Reading a nanobody interface with the putative p22 protein of Trypanosoma

The starting design is a 123-residue nanobody that sits with all three of its binding loops against the target, the putative p22 protein from Trypanosoma.

Target sequence: MRRVVASRKAICEYRLYSQVSPQGYPVTAVTPQQIRRVPFYRHRKLYDLTTRELSEEAIRDFLPPKPAVPAGWSMEHKIGSCRFDLTKTMGADDSAREDLHVVALMEPKKYEQTYRMDNGERNGEEYLVFNLFIKKHQHSGGVEFGLTSIDMELVMDSLVVHSTDREMDYSIGALGPGKTTSVGTSFGQKLNIECRRCRDYRYRGPMLNELDDDLTDEILDYLDERGVNNGFAEYMMAQAHFLEQEEYLNWLRLLKQFAT

Starting design: EVQLVESGGGVVQPGGSLRLSCAASGFRFRSYSMYWYRQAAGIERELIASIRPNGRTSYVDSVKGRFTISRDNSENTMYLQMNSLRAEDTGLYYCTARRSGVGPGPVGEFDYWGQGTLVTVSS

Predicted structure:
């Protein structure tokens, strides 16, 4: 039985993922005559190990449960992707309509405190960074929140105000037809140069912890009114764990198939 | 103008109980996570209990089941109920606060500290 404590690196980083492509890797085709004389075309040890891992995962006692999507939200994830999205539309009519769009990568990170002071409370805790984009249909542009789920708490890290719809769309990165680039704006992933420039050179707002408490409380209340609160942060972490497990199983199946 | 004032410390026999209070002023108490630290002579301060604005609590193993942290947002006050006290619980008890729900990031510096209240457990 695999030790659950040992960190399994879910490969959501494009650098690792893009270097190894089972379908894109150049391989010399095996001639039909070699197939008959070399019965070891399969990678038998690799096949056996991946088969064992799949069997062990099927009987693991502490699999991540599938969380219920919060009321009013739709969650979308494409198999093979490290990204998942939530969307919600609010408002009774066009004048009050708001479109909410959450973008997340499914790999939680470990918090590491590089200097110990009187507070080690969060050292070693998992956290998930994600972005929330809100468009109001009577306004150009919108707002982008940088958010973190940590220890079942929502933390608002940044608030960027976009003056144009184009700035919003580049930040989301996945909204346009034909766009195939991943947008990992909060996660340091490589993007096409235009998306990077929009994010790398934008004023990302003030340090929020230096603002007046009444202002930041009102902004947090604005998020809470839209269902973006501590319960939502718990959901985001649970959804990330569930999807990562599903992608890990798929990755094992693909590797096993490759080994045949 | 920010103040955290601890009270309720004193001398108590082993097995006894004390209730500590931390009165807060000068900030929006309900927006902060609150913490109890303790410092024995010659030792660094140690976190013993925490409570978030939503009431969620956490304890160090040595006090679980004996200590209960609580808060009253209407009174801007945090409490620590200490039961079954032991000699090892002797020390200076501090409260501290950190803004909940607002970054930057998970870097954990406390915003405010109290002056402490002394607890002595002696036979």
């Amino acid at each position: 039985m695999r030790r659950v404590v040992a960190s399994r690196k879910a490969i959501c980083e494009y650098r690792l993922y893009s270097q190894v492509s089972p379908q894109g890797y150049p391989v010399t085709a095996v001639t039909p005559q070699q197939i008959r004389r070399v019965p070891f075309y399969r990678h038998r040890k690799l096949y056996d190990l991946t088969t064992r891992e799949l069997s062990e995962e099927a009987i693991r006692d502490f699999l991540p449960p599938k969380p219920a999507v919060p009321a009013g939200w739709s969650m979308e994830h494409k198999i093979g992707s490290c990204r998942f999205d939530l969307t919600k539309t609010m408002g009774a009519d066009d004048s009050a309509r708001e479109d909410l769009h959450v973008v997340a990568l499914m790999e939680p990170k470990k918090y590491e405190q590089t200097y110990r002071m009187d507070n080690g409370e969060r050292n070693g805790e998992e956290y998930l960074v994600f972005n929330l984009f809100i468009k109001k249909h009577q306004h150009s542009g919108g707002v982008e929140f940088g958010l973190t789920s940590i220890d079942m708490e929502l933390v608002m890290d940044s608030l960027v105000v976009h003056s144009t719809d184009r700035e919003m769309d580049y930040s989301i990165g996945a909204l346009g037809p034909g766009k195939t680039t991943s947008v990992g704006t909060s996660f340091g992933q490589k993007l096409n140069i235009e998306c990077r420039r929009c994010r790398d050179y934008r004023y990302r707002g003030p340090m929020l912890n230096e603002l007046d408490d009444d202002l930041t409380d009102e902004i947090l209340d604005y998020l809470d009114e839209r269902g973006v609160n501590n319960g939502f942060a718990e959901y985001m972490m649970a959804q990330a764990h569930f999807l990562e497990q599903e992608e890990y199983l798929n990755w094992l199946r693909l590797l096993k198939q490759f080994a045949t | 103008e920010v103040q955290l004032v601890e009270s309720g410390g004193g001398v108590v026999q082993p097995g006894g109980s004390l209730r500590l209070s931390c009165a807060a002023s000068g900030f929006r108490f309900r927006s902060y996570s609150m913490y109890w630290y303790r410092q024995a002579a010659g030792i660094e301060r140690e976190l013993i209990a925490s409570i978030r604005p939503n009431g969620r609590t956490s304890y160090v193993d040595s006090v679980k089941g004996r200590f209960t942290i609580s808060r009253d947002n209407s009174e801007n006050t945090m409490y620590l109920q200490m039961n079954s006290l032991r000699a090892e619980d002797t020390g200076l008890y501090y409260c501290t606060a950190r803004r909940s729900g607002v970054g930057p990031g998970p870097v954990g510096e406390f915003d405010y500290w109290g002056q402490g209240t002394l607890v002595t457990v002696s036979s």

The structures and binding effects described here are all computed, not measured. Numbering is sequential along each chain and follows no antibody scheme. The binder residues mentioned run up to 110, and all higher numbers belong to the target.

The site is rich in acidic side chains. The binder's first loop, CDR1, meets a target helix carrying Asp213, Asp214 and Asp217, while CDR2 lies by the loop residues Asp151 and Met152. CDR3 pairs its backbone with a target strand at Met156 and rests Val102 against Leu208 and Asn209. Each step below alters the working design, the best so far, and is compared with it.

Step 1 is R28K. The binder's Arg28, in CDR1, lies against the target's Asp214 and Asp217 and forms salt bridges with both. Does R28K improve binding?

Result: Yes, a predicted improvement. Lys28 keeps both salt bridges and also settles against Asp213, adding a hydrogen bond from its own backbone. The slimmer side chain may fit this acidic helix better while supplying the same charge. R28K joins the working design.

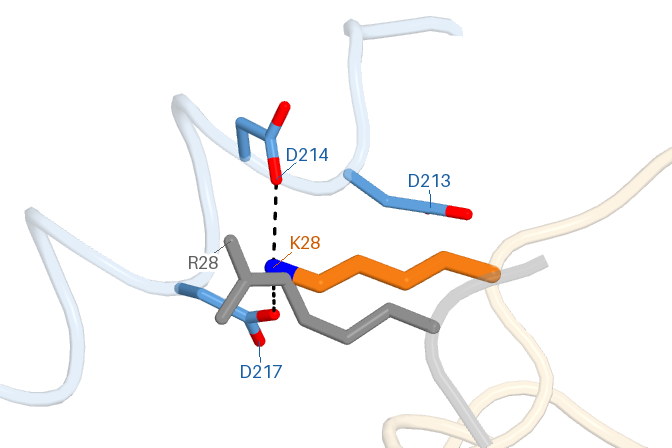
R28K beside the target's Asp213, Asp214 and Asp217, with the old side chain gray, the new one orange and target residues blue. Throughout, dashed lines are the polar contacts of just the one model drawn; the discussion ignores those that don't recur across predictions.

Step 2 is R98K. The binder's Arg98, in CDR3, currently rests against another positive residue, the target's Arg122. Does R98K retain, exceed or fall short of the working design's binding?

Result: It is predicted to retain it. Lys98 makes no lasting target contact, and the binder's Arg52 loses a salt bridge to Glu121. Relief from charge repulsion may offset the lost contacts. The working design keeps Arg98.

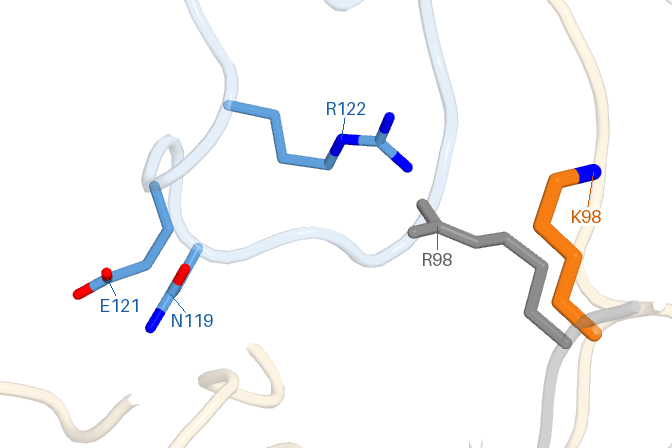
R98K with the target's Asn119, Glu121 and Arg122.

Step 3 is G103R. The binder's Gly103, in CDR3, makes backbone hydrogen bonds with the target's Met156 and Asn209. What is G103R likely to do to binding?

Result: Enhance it, according to the prediction. The binder shifts, and Arg103 keeps the Met156 bond while lying against Met117 and Asp157. A long, positive side chain probably suits this partly greasy, partly acidic surface. G103R is carried forward.

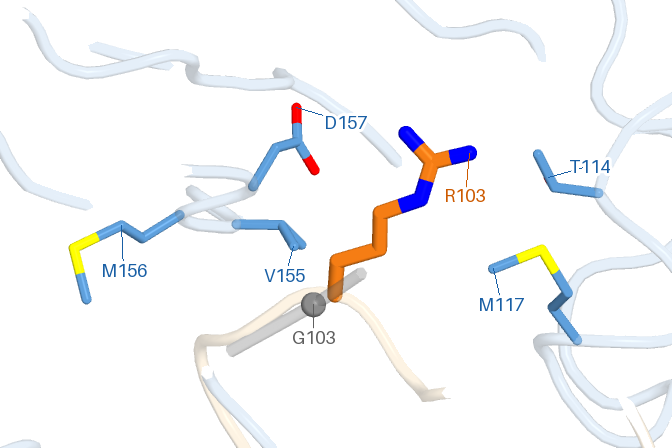
G103R with the target's Met117, Met156 and Asp157.

Step 4 is S31N. The binder's Ser31, in CDR1, hydrogen bonds to the target's Asp217. What does S31N mean for binding?

Result: Decline, and the predicted drop is large. Asn31 still bonds to Asp217, but the binder's Lys28 leaves Asp213 and Asp214, and both it and Arg30 pair with Asp221. The larger side chain may push CDR1 into a poorer position along the helix. Ser31 stays.

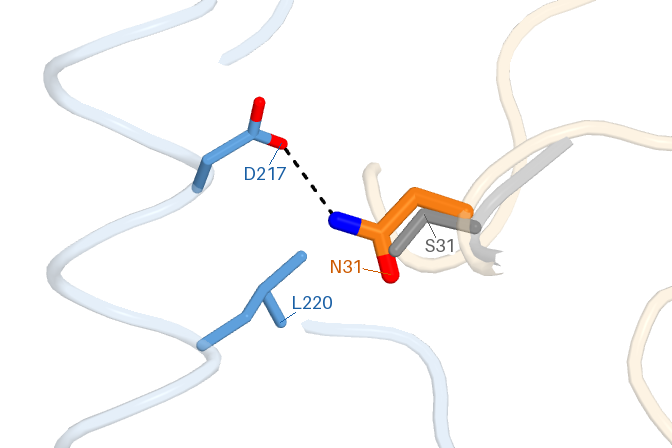
S31N near the target's Asp217 and Leu220, with the old binder laid onto the new pose.

Step 5 is G101L. The binder's Gly101, in CDR3, pairs backbone to backbone with the target's Met156. Is the G101L variant a stronger binder?

Result: No, it is predicted to be far weaker. The variant cannot be placed reliably on the target, so its contacts are unknown. A backbone this close to the strand probably leaves little room for a side chain. Gly101 stays.

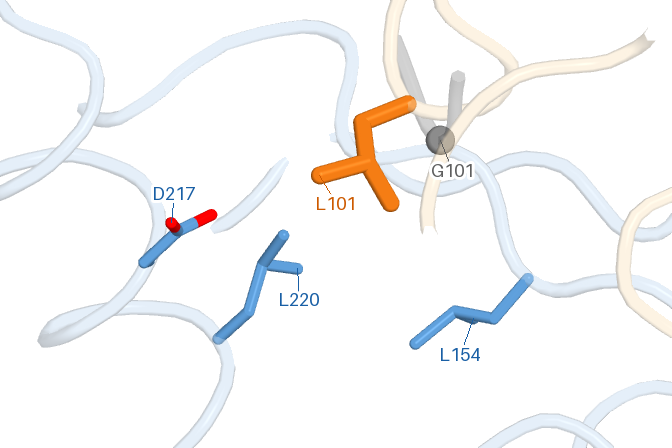
G101L with the target's Leu154, Asp217 and Leu220.

Step 6 is F27R+R56M+P104F, one replacement in each loop. The binder's Phe27 only grazes Asp213, Arg56 holds Asp151 through a salt bridge and a hydrogen bond, and Pro104 leans on Met117. Would the combination strengthen the binder's grip?

Result: No, the modelled grip is much weaker, and no dependable arrangement emerges. Losing a salt bridge or a loop-stiffening proline could matter, but this step cannot assign the blame. None of the three is kept.

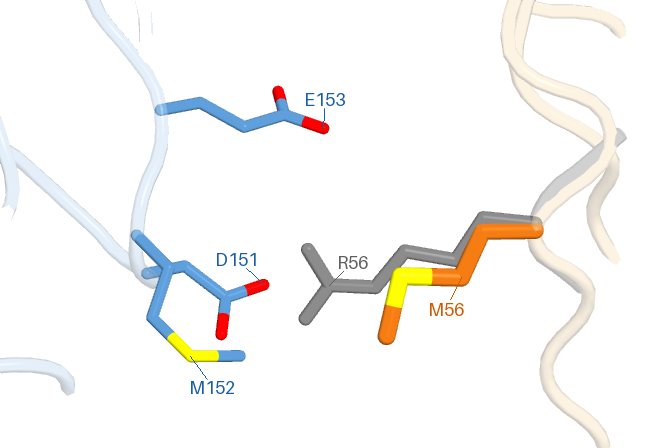
R56M near the target's Asp151, Met152 and Glu153, with the variant laid onto the earlier design's pose.

Step 7 is Y32R. The binder's Tyr32, in CDR1, lies against the target's Asp213 and hydrogen bonds to it. Is Y32R an improvement?

Result: No, a large predicted regression, with no trustworthy structure to inspect. Arginine looks a natural partner for aspartate, but the shape of the tyrosine ring and the placement of its hydroxyl may matter more here than charge. Tyr32 stays.

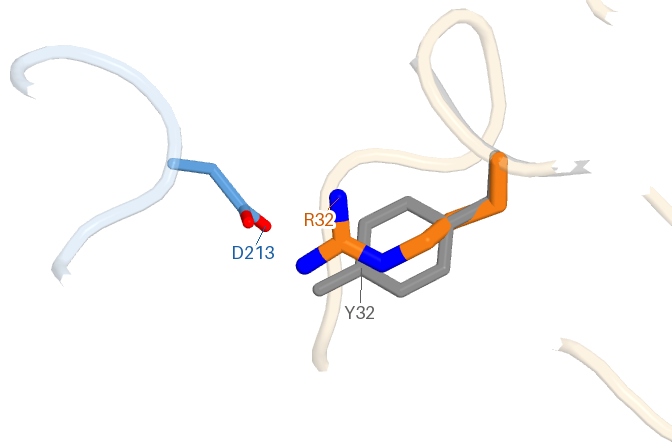
Y32R beside the target's Asp213, with the variant laid onto the earlier design's pose.

Step 8 is P106W. The binder's Pro106, in CDR3, only brushes the target's Met117 and Met207. Does P106W match, exceed or fall short of the working design?

Result: Its computed binding falls short. Trp106 reaches Tyr115 and the binder's Arg103 gains a salt bridge to Asp157, but Arg52 loses its bridge to Glu121 and Val107 comes off Arg116. Accommodating the big ring may cost more than it returns. Pro106 stays.

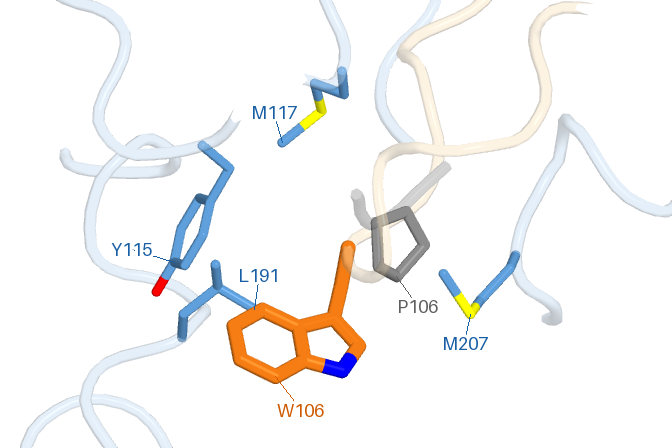
P106W with the target's Tyr115, Met117 and Met207.

Step 9 is V102E. The binder's Val102, in CDR3, nestles among the target's Met156, Leu208 and Asn209. What is V102E likely to do to binding?

Result: It is expected to diminish it sharply. No convincing bound position is found, plausibly because a carboxylate is costly to bury in a largely nonpolar patch within an acidic site. The replacement is dropped.

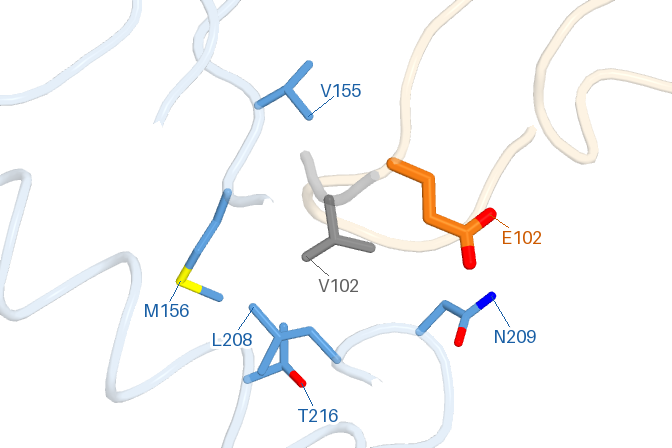
V102E with the target's Met156, Leu208 and Asn209.

Step 10 is R56K+R99Y+S100D. The binder's Arg56 pairs with Asp151. In CDR3, Arg99 forms salt bridges with Asp213 and Asp217 and rests on Thr216, while Ser100 just reaches Leu220. What verdict describes the effect on binding?

Result: Decline, predicted to be steep, with the binder's placement left uncertain. Removing a positive charge and adding a negative one near the acidic helix is a plausible cause, though the three effects cannot be separated. The working design is unchanged.

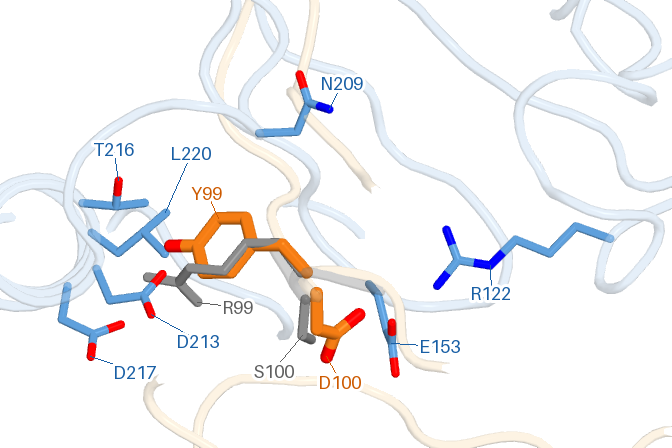
R99Y+S100D near the target's Asp213, Thr216, Asp217 and Leu220, with the variant laid onto the earlier design's pose.

Step 11 is R103W. The binder's Arg103 lies along the target's Met117 and Asp157, with its backbone bonded to Met156. Is the R103W variant a stronger binder?

Result: No, it is predicted to be weaker. Trp103 keeps the backbone bond but touches and hydrogen bonds to Ser186, while the binder's Pro104 and Val107 lose contact with Met117 and Arg116. Bulk alone seems insufficient, and arginine's flexibility and charge may suit the area around Asp157 better. Arg103 stays.

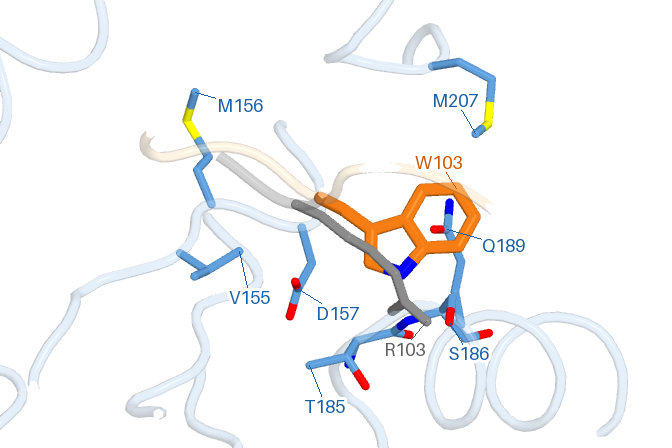
R103W with the target's Met156, Asp157 and Ser186.

Step 12 is R56M alone. The binder's Arg56, in CDR2, engages both the side chain and the backbone of the target's Asp151. Would R56M tighten the grip?

Result: No, it loosens the modelled grip. Met56 rests on Met152, and the binder's Arg52 gains a bond to the Asp151 backbone but loses salt bridges to Glu121 and Glu153. The nonpolar contact apparently does not repay the lost charge pairs. Arg56 stays.

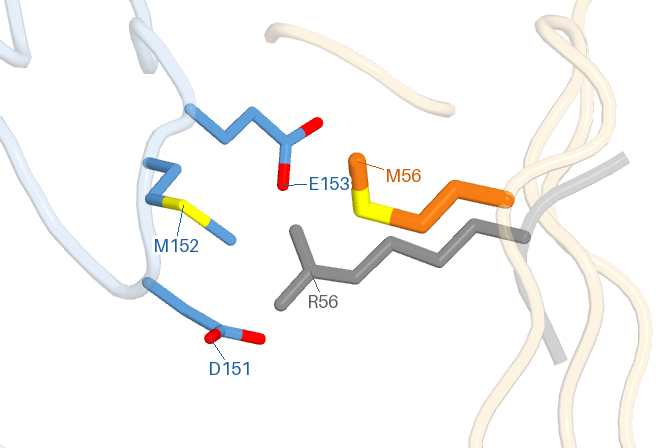
R56M with the target's Asp151, Met152 and Glu153.

Step 13 is R98E. In the current working design, the binder's Arg98 forms a salt bridge with the target's Glu121 while remaining near Arg122. Does reversing its charge improve binding?

Result: No, a predicted regression. Glu98 finds a new partner in Arg116, but the bridge to Glu121 goes, as does the hold of the binder's Tyr35 on that residue. Those losses probably outweigh the gain, and R98E is set aside.

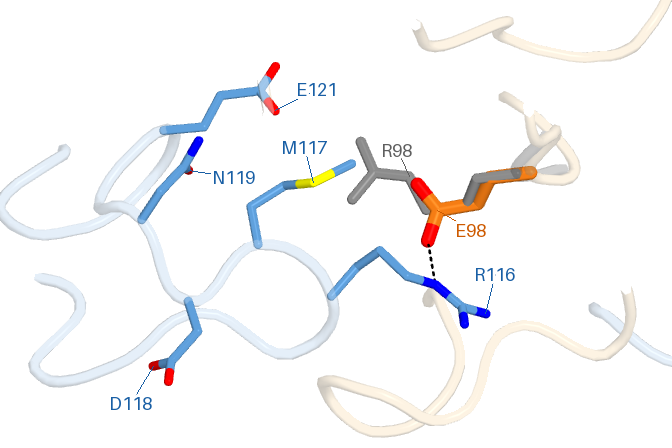
R98E with the target's Arg116, Asn119 and Glu121.

Step 14 is R98K again, now with Arg103 in place and the binder's Arg98 paired with the target's Glu121. Does this variant retain, exceed or fall short of the working design's binding?

Result: It is predicted to fall far short. Lys98 again finds no stable partner, and the binder's Tyr35 and Leu47 both lose Glu121. In step 2 there was no salt bridge from Arg98 to lose, which may be why lysine was tolerated then. The contacts do not clearly explain why lysine fares worse than glutamate. Arg98 stays.

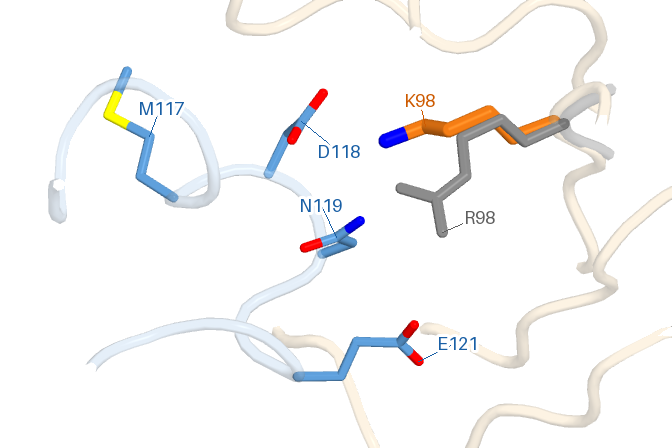
R98K with the target's Met117, Asp118, Asn119 and Glu121.

Step 15 is G101K. The binder's Gly101 still shares its backbone hydrogen bond with the target's Met156. What is lysine here likely to do to binding?

Result: It is expected to diminish it greatly, and no reliable complex emerges. Greasy leucine and charged lysine fare alike, which suggests a need for glycine's small size or backbone freedom. Gly101 stays.

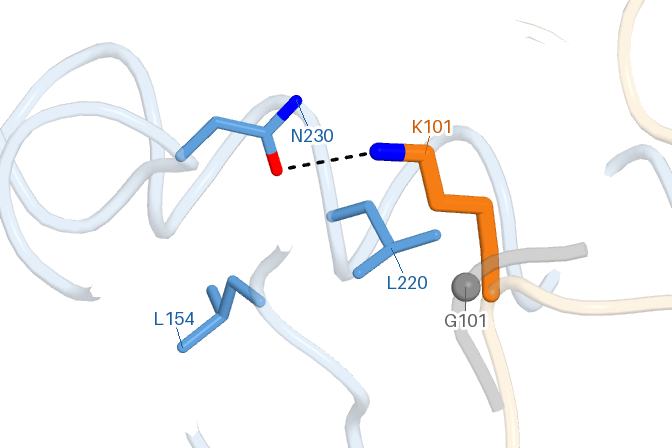
G101K with the target's Leu154, Leu220 and Asn230.

Step 16 is N54D+V102I+V107G. The binder's Asn54, in CDR2, skims the target's Glu153. In CDR3, Val102 sits against Met156, Leu208 and Asn209, and Val107 rests on Arg116. What is the consequence for binding?

Result: Improvement, by prediction. Asp54 hydrogen bonds to Asn230, Ile102 keeps valine's contacts and adds Thr216 and Leu220, and Gly107 almost lets go of Arg116. The binder shifts, with Arg98 pairing with Glu153, Arg56 resting on Met152 and Tyr35 leaving Glu121. Fuller packing at position 102 may help, but no single replacement can take the credit. All three are kept.

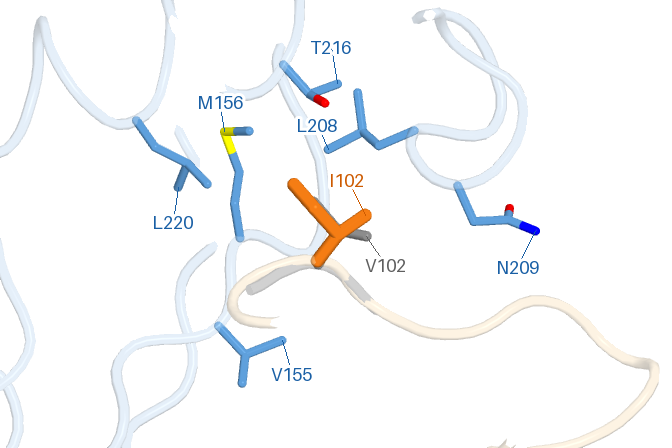
V102I with the target's Met156, Leu208, Asn209, Thr216 and Leu220.

The best design overall is R28K+N54D+V102I+G103R+V107G. It is predicted to bind far better than the start, with a confidently modelled interface.

Final design: EVQLVESGGGVVQPGGSLRLSCAASGFKFRSYSMYWYRQAAGIERELIASIRPDGRTSYVDSVKGRFTISRDNSENTMYLQMNSLRAEDTGLYYCTARRSGIRPGPGGEFDYWGQGTLVTVSS

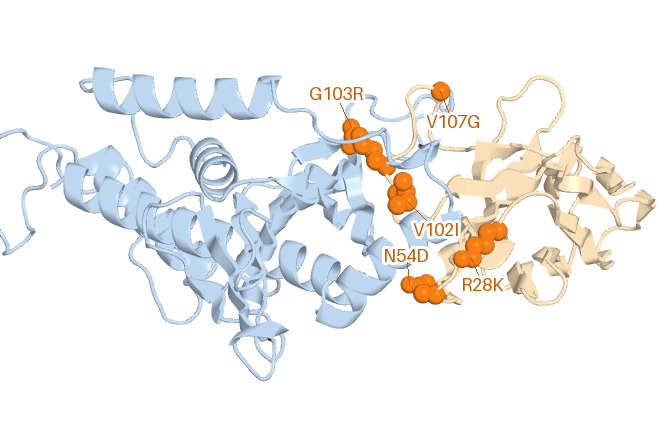
The whole final complex, with the target pale blue, the binder pale orange and side chains that differ from the start as orange spheres.

The predictions favor a binder anchored on both the target's acidic helix and its strand around Met156. Facing Asp213, Asp214 and Asp217, they favor positive side chains at binder positions 28 and 99, lysine and arginine respectively, supported by a small serine at 31 and tyrosine at 32. Along the strand, they favor glycine at 101, a branched nonpolar residue at 102 and arginine at 103 beside the target's Asp157. Arginine is also preferred at 56 and 98, near the target's acidic loop and strand residues. Asp54, Ile102 and Gly107 are supported only as a set.

The predictions argue against long side chains at 101, negative charge at 102, tryptophan at 103 or 106, and even the modest step up to asparagine at 31. They also warn against adding positive charge just because the site is acidic, or treating lysine and arginine as interchangeable. A charge appears to help only where the side chain carrying it also fits.